Minibinder mutations against dephospho-CoA kinase

The target is dephospho-CoA kinase from Pseudomonadota.

Target sequence: MFTVGLTGGIGSGKSTVADCFTALGVPVIDTDVIARELTAPARGTPPDARPAGGLGAAPGGAALNAIRATFGEAVMQADGTLDRAALRRRIFADHAARHQLEAILHPRIRQVVGQTLATLTAPYALIVIPLLVQRQDHPQGAGRGCKADKSATTTHRPEGERLAAYPLRVETSGYQDVLNRVLVVDCPEEAQIARVMARNGLTHAEIKAILAAQAGRAERLAVADDIIVNTASLEALRAEVAALHQRYLALAAAPSP

Starting binder sequence: SDDDDEEIREFLLALTRLFERLIKRQFERMARSGDDDDPDDDELLNVLFDAFWYFKREYDRRQ

Folding the sequences together gives this model.
Amino acid sequence: MFTVGLTGGIGSGKSTVADCFTALGVPVIDTDVIARELTAPARGTPPDARPAGGLGAAPGGAALNAIRATFGEAVMQADGTLDRAALRRRIFADHAARHQLEAILHPRIRQVVGQTLATLTAPYALIVIPLLVQRQDHPQGAGRGCKADKSATTTHRPEGERLAAYPLRVETSGYQDVLNRVLVVDCPEEAQIARVMARNGLTHAEIKAILAAQAGRAERLAVADDIIVNTASLEALRAEVAALHQRYLALAAAPSP
Amino acid sequence: SDDDDEEIREFLLALTRLFERLIKRQFERMARSGDDDDPDDDELLNVLFDAFWYFKREYDRRQ
């Protein structure tokens, strides 16, 4: 299956782009939806005994059992379901706990993605991965050396050198072996701010601080095979998606060189 | 200089406290909605967590 990873910063319009691909008949696999389904009861069924509803059946109870084993009953409700609020507070209070949760979820999310891809007959699929490119959380032995990466940000490097450079997190996300292409939704900062203000009720200053903490635009564009710019009307965006769709159909049909 | 370092440390602390407030506000919003199925709430929360821990670790490094 030919696969396209879709990513972009908060407020860039990733879901709008994904909807445009869905309208063209492209299967869309949303990794955040899978994450929620892995930790939620199946709709109308007990979580321990039944597949979760959603893209690809999540293993009933496997992720939840691992969470219970790691974090204990303090993050569980009396009925055996996950206490999401308690888990959120736990991982906020302890960064190591957040890494433990990610280590439980990310491999299982990738497994569900792989299983879902195996059931598809479409020419290609879109995989939405909002945090595909993140700032490095303190590389092994380098301490907190992310400052050098900011000052020396390289907009384009070969994929192998990005792995060696360690500041990009595409390889640590585990999607290197799944993705054939990376599509980045690019959006001017002012447009991102306006969308997040309207959607989340944050102030301009608060959103500026958020954007300053995310992987920079240059860092996201450096991993992109394709870029779609979300600064125009929905009509213009549909036209750009339609053009990319034809490109991806051709790439999916081409013999591997 | 030491004065520049102190100003940077105070700025990082202010950002850390800002993101702590935003996270708590997001927790309250998610609790009021009663619906944990909204991917936009999860995305914002994850972005806020990343920001909080990034600035907190930068602050702690300069002590």

Every structure and effect described here comes from computational prediction, not from measurement.

1. The first mutant carries D42N in the binder's second helix, where D42 forms a salt bridge with target R88. Predicted affinity is essentially unchanged, and the starting design remains the current lead. N42 hydrogen-bonds to the same arginine in a shifted pose, which suggests that a neutral polar group can stand in for the charge.

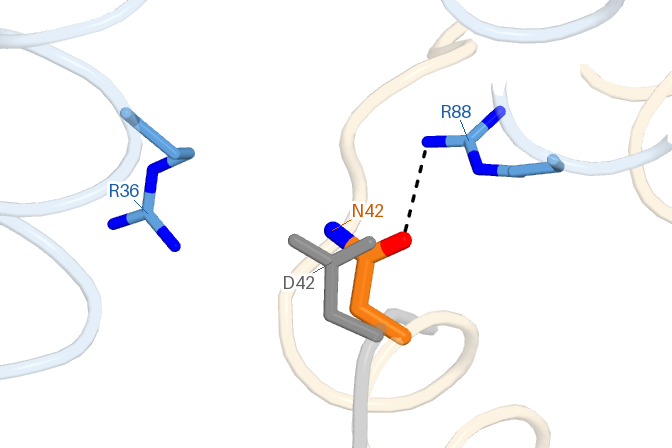
D42N beside target R36 and R88, with the old side chain in gray, the new one in orange and target residues in blue. Here and below, any dashes link polar atoms that lie close in one sampled model; the text counts only contacts that most of the models share.

2. L15V and L45D are made together. L15 in the first helix only grazes target A209, while L45 in the second lies against target R88. The result is a large predicted loss, and neither mutation is kept. V15 has no consistent target contact, and D45 forms a salt bridge with target R88. That ion pair may not repay the cost of burying a carboxylate where leucine was, but the valine could also be responsible.

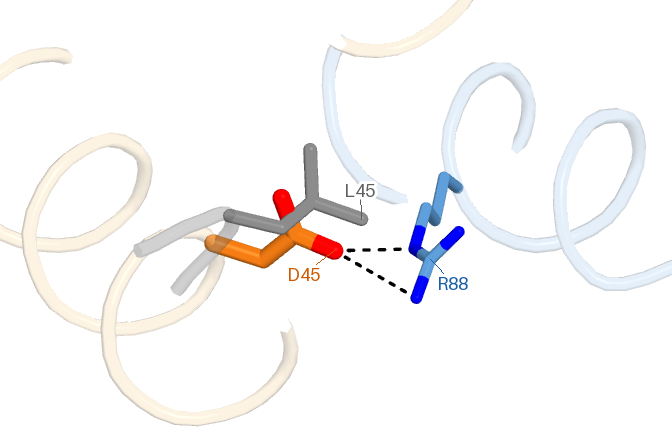
L45D with target R88.

3. D37F alters the loop between the binder's helices, where D37 makes a backbone hydrogen bond to target R36. The modelled interaction is about as strong as before, so the current lead stands. F37 rests against target D32, V33 and R36, while the binder moves and its V47 leaves target I210. The new packing may simply balance what is lost.

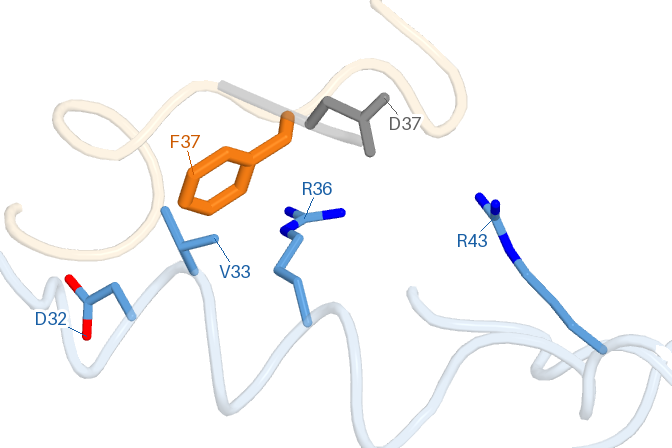
D37F with target D32, V33, R36 and R43.

4. L44K replaces a second-helix leucine that sits against target I10, N200 and L202. This mutant is predicted to bind more weakly and is dropped. K44 still touches target N200 and L202 and hydrogen-bonds to the N200 backbone, but loses I10. The pose shifts, and binder D50 loses its hydrogen bond to target Q134. This partly hydrophobic patch probably suits leucine better than a charged side chain.

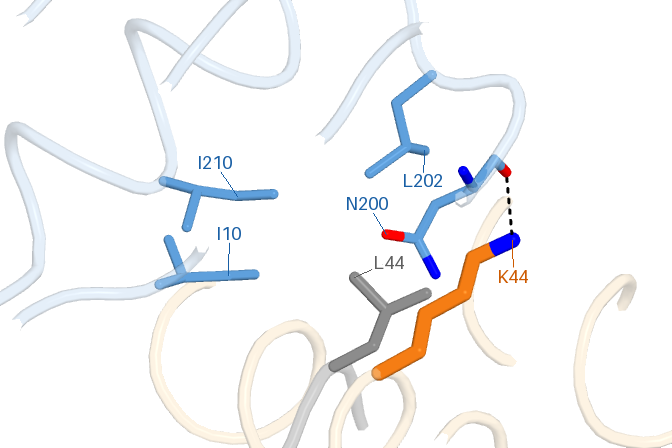
L44K with target I10, N200, L202 and I210.

5. F52M exchanges a second-helix ring that contacts target F92 for a flexible hydrophobic chain. There is no appreciable predicted gain or loss, and the current lead keeps F52. M52 meets the same target ring, as binder K24 now does too. An aromatic pairing therefore seems unnecessary here.

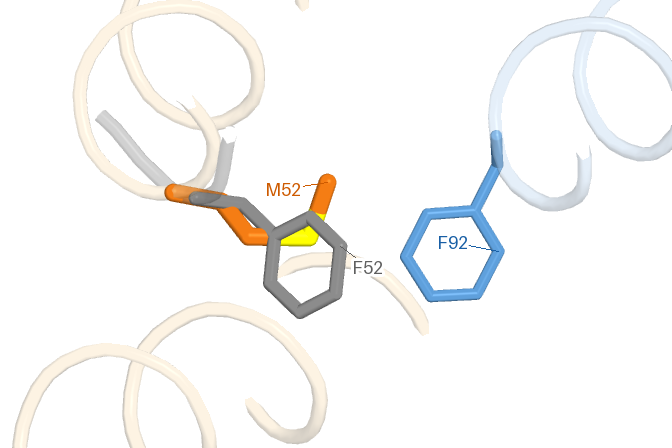
F52M with target F92.

6. F49I shortens a second-helix side chain that touches target I91, F92 and R98. Predicted affinity stays about level, leaving the current lead in place. Of those partners, I49 retains only F92, and in the altered pose binder D50 no longer hydrogen-bonds to target Q134. The remaining hydrophobic contact may be enough at this position.

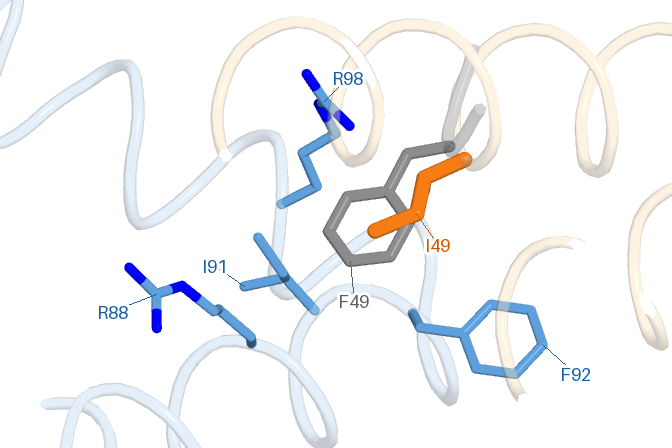
F49I with target R88, I91, F92 and R98.

7. This mutant combines F19W and D50Y. F19 in the first helix has no persistent target partner, whereas D50 in the second forms a salt bridge with target R98 and a hydrogen bond with Q134. The pair is predicted to bind about as tightly as the current lead and is not adopted. W19 reaches target R89 and F92, while Y50 hydrogen-bonds to target E102 and leans on L131. Binder N46 picks up a hydrogen bond to target R98. These contacts may compensate for those of the aspartate, though the separate effects are unknown.

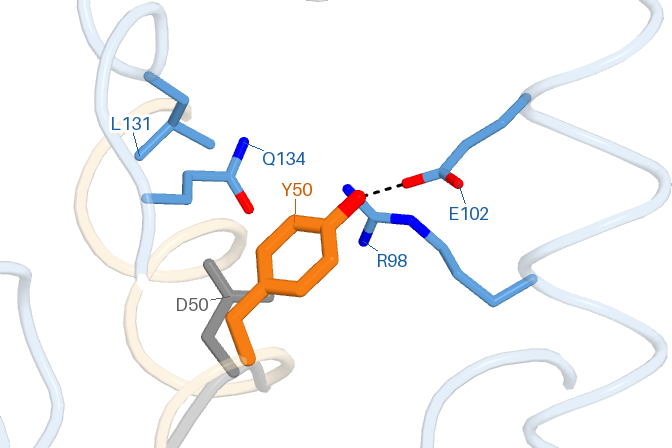
D50Y with target R98, E102, L131 and Q134.

8. D36P is paired with R57D. Loop residue D36 brushes target R36 and R84, and R57, late in the second helix, lies against target H95. The modelled interaction gets neither clearly stronger nor weaker, and the current lead is retained. P36 has only slight contact with target R88, and D57 hydrogen-bonds to target H95. The binder repositions, trading some contacts for others, so neither original side chain appears essential.

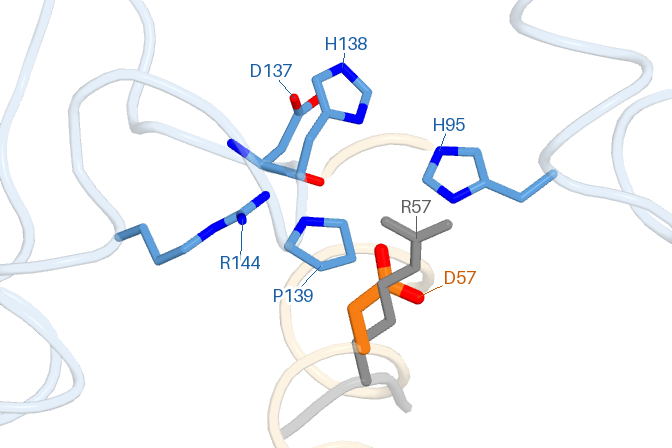
R57D with target H95, D137, H138, P139 and R144.

9. L44R and L45F replace adjacent leucines, the first touching target I10, N200 and L202 and the second target R88. Predicted affinity decreases sharply, and both mutations are discarded. R44 instead contacts target I210, and F45 target I91. The shifted binder also loses the salt bridge from its D42 to target R88 and the hydrogen bond from its D50 to target Q134. A poorly tolerated charge at position 44 would agree with L44K, but added bulk at 45 may contribute.

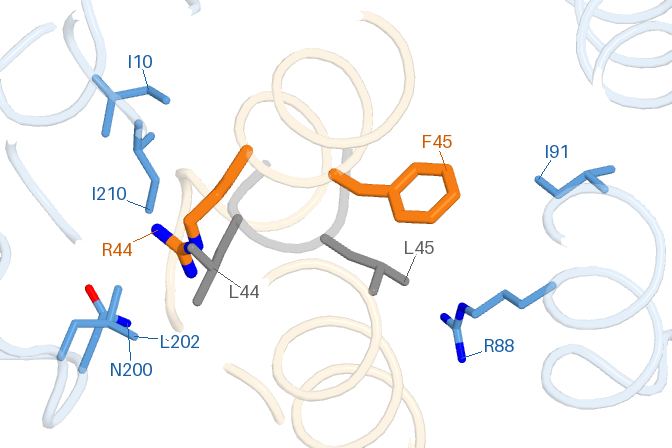
L44R and L45F with target I10, R88, I91, N200, L202 and I210.

10. N46E accompanies R57D in the second helix. N46 makes glancing contact with target R98 and L131, and R57 rests on target H95. Predicted stability of the complex hardly changes, so the starting design is still the current lead. In a shifted pose, E46 contacts target L131 and forms a salt bridge with R98, but also approaches the target's negatively charged E102. D57 only skims target H95, H138 and Q140. Attraction and repulsion around the new glutamate may roughly cancel.

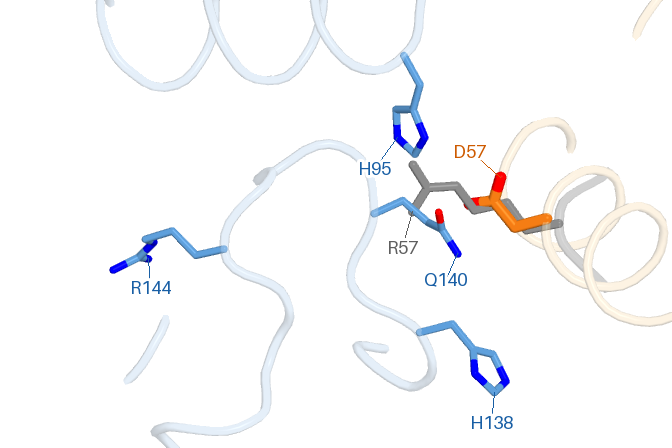
R57D with target H95, H138, Q140 and R144.

11. V47Y enlarges a second-helix residue that touches target I210 and Q214. The mutant is predicted to bind more tightly and becomes the current lead. Y47 lies against target G9, I10, L131 and Q214, and hydrogen-bonds to target K14 and the G8 backbone. Tyrosine probably suits this site because its ring fills space beyond valine's reach while its hydroxyl finds polar partners. An accompanying shift may help too, bringing binder F11 onto target A212 and binder A14 onto target E206, although binder L44 leaves target I10.

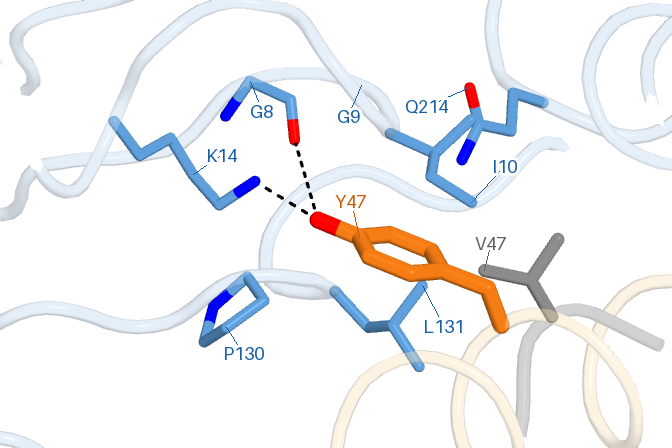
V47Y with target G8, G9, I10, K14, P130, L131 and Q214.

12. A14I and F27E both fall in the first helix. In the current lead, A14 touches target E206, and F27 lies on target A85 and R89. The modelled interaction gets stronger, and both mutations join V47Y in the current lead. I14 spans target A205 and E206, while E27 keeps the target A85 contact and forms a salt bridge with R89. Elsewhere, binder D37 gains a salt bridge to target R84. Broader packing and charge complementarity are both plausible reasons, and neither mutation can be credited alone.

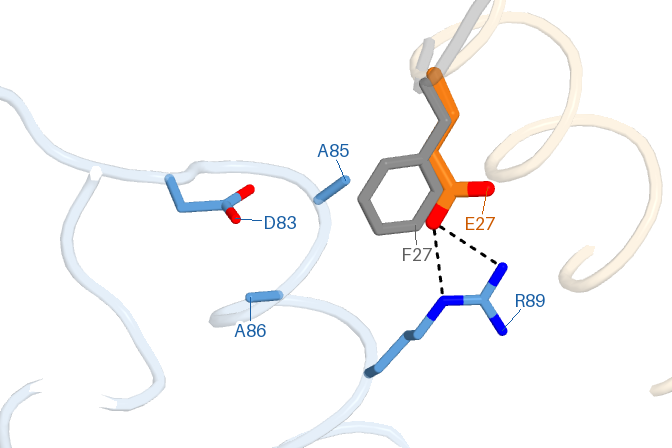
F27E with target D83, A85, A86 and R89.

13. Q26M and F55V affect one helix each. Q26 touches target A85 and hydrogen-bonds to R88, while F55 covers target A212 and A213. Together they are predicted to destabilize the complex severely, and the current lead is unchanged. M26 finds no lasting partner, and V55 scarcely reaches target A213. As the pose changes, binder F11 loses target A209 and A212, and binder I14 loses target E206. Removing the polar amide, the large ring or both may unseat the first helix.

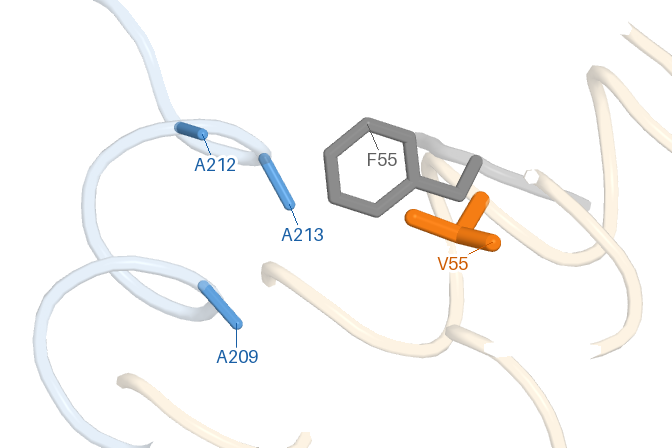
F55V with target A209, A212 and A213.

14. L44R is combined with Y54F in the second helix. L44 now contacts target N200 and L202, while Y54 lies against target R135 and A213 and hydrogen-bonds to that arginine. A large predicted loss follows, and the mutant is set aside. Its placement on the target is too uncertain for contacts to explain the result. The loss fits the other mutants with a positive charge at position 44, but removal of the tyrosine hydroxyl may also matter.

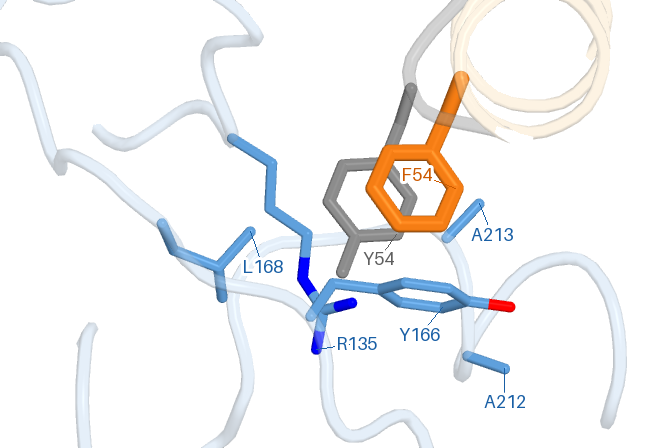
Y54F with target R135, Y166, L168, A212 and A213.

15. F52W puts a larger ring where F52 meets target F92. Predicted affinity decreases, so the current lead keeps phenylalanine. W52 touches both target I91 and F92, but the binder shifts, separating its F11 from target A209 and A212 and its I14 from target E206. Since methionine is tolerated here in the starting design, the likely problem is tryptophan's bulk, which adds local contact at the expense of packing elsewhere.

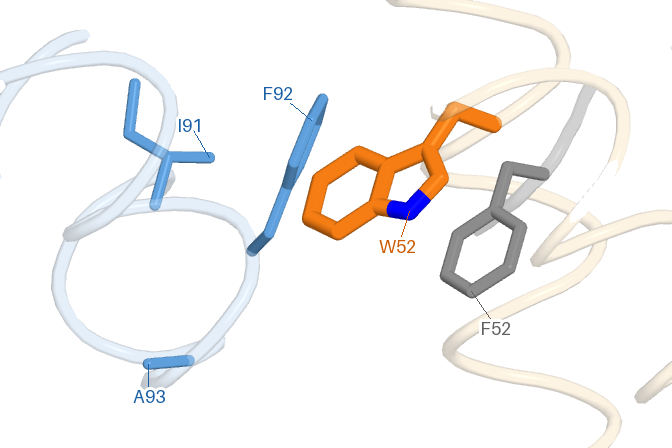
F52W with target I91, F92 and A93.

The best design overall is mutant 12, which carries A14I, F27E and V47Y. It is predicted to bind far more tightly than the starting design, and its interface is modelled with confidence.

Final binder sequence: SDDDDEEIREFLLILTRLFERLIKRQEERMARSGDDDDPDDDELLNYLFDAFWYFKREYDRRQ

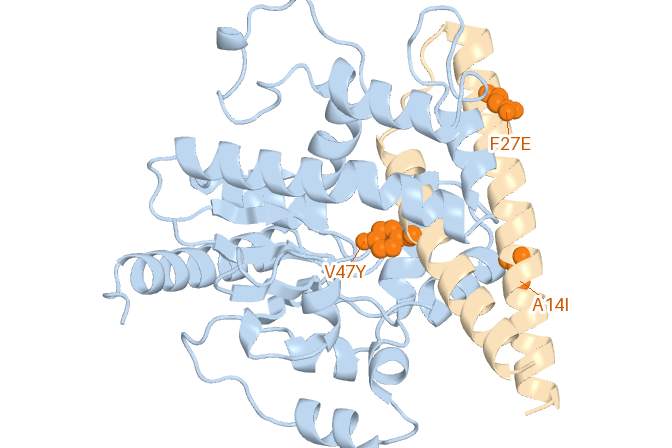
The whole final complex, with the target in pale blue, the binder in pale orange and the side chains changed by A14I, F27E and V47Y as orange spheres.

The predictions favor a binder that engages this target with both helices. The clearest preference is for tyrosine at binder position 47, where it packs against the target's G8 to I10 loop and hydrogen-bonds to target K14. On the first helix, isoleucine at 14 and glutamate at 27 are favored as a pair, providing packing near target E206 and an opposite charge for target R89. Hydrophobic side chains at binder 49 and 52 cover target F92, with isoleucine tolerated at 49 and methionine at 52. Leucine is favored at 44, and binder L15, Q26, L45, Y54 and F55 are prudent to keep, although the evidence for these comes only from double mutants. Binder positions 36, 37, 42 and 57 appear permissive in the starting design.

The predictions argue against positive charge at binder 44 and tryptophan at 52, and suggest caution with charge or extra bulk at 45. They also disfavor gaining a local contact at the cost of pulling binder F11 and I14 away from the target helix that runs from A205 to A213.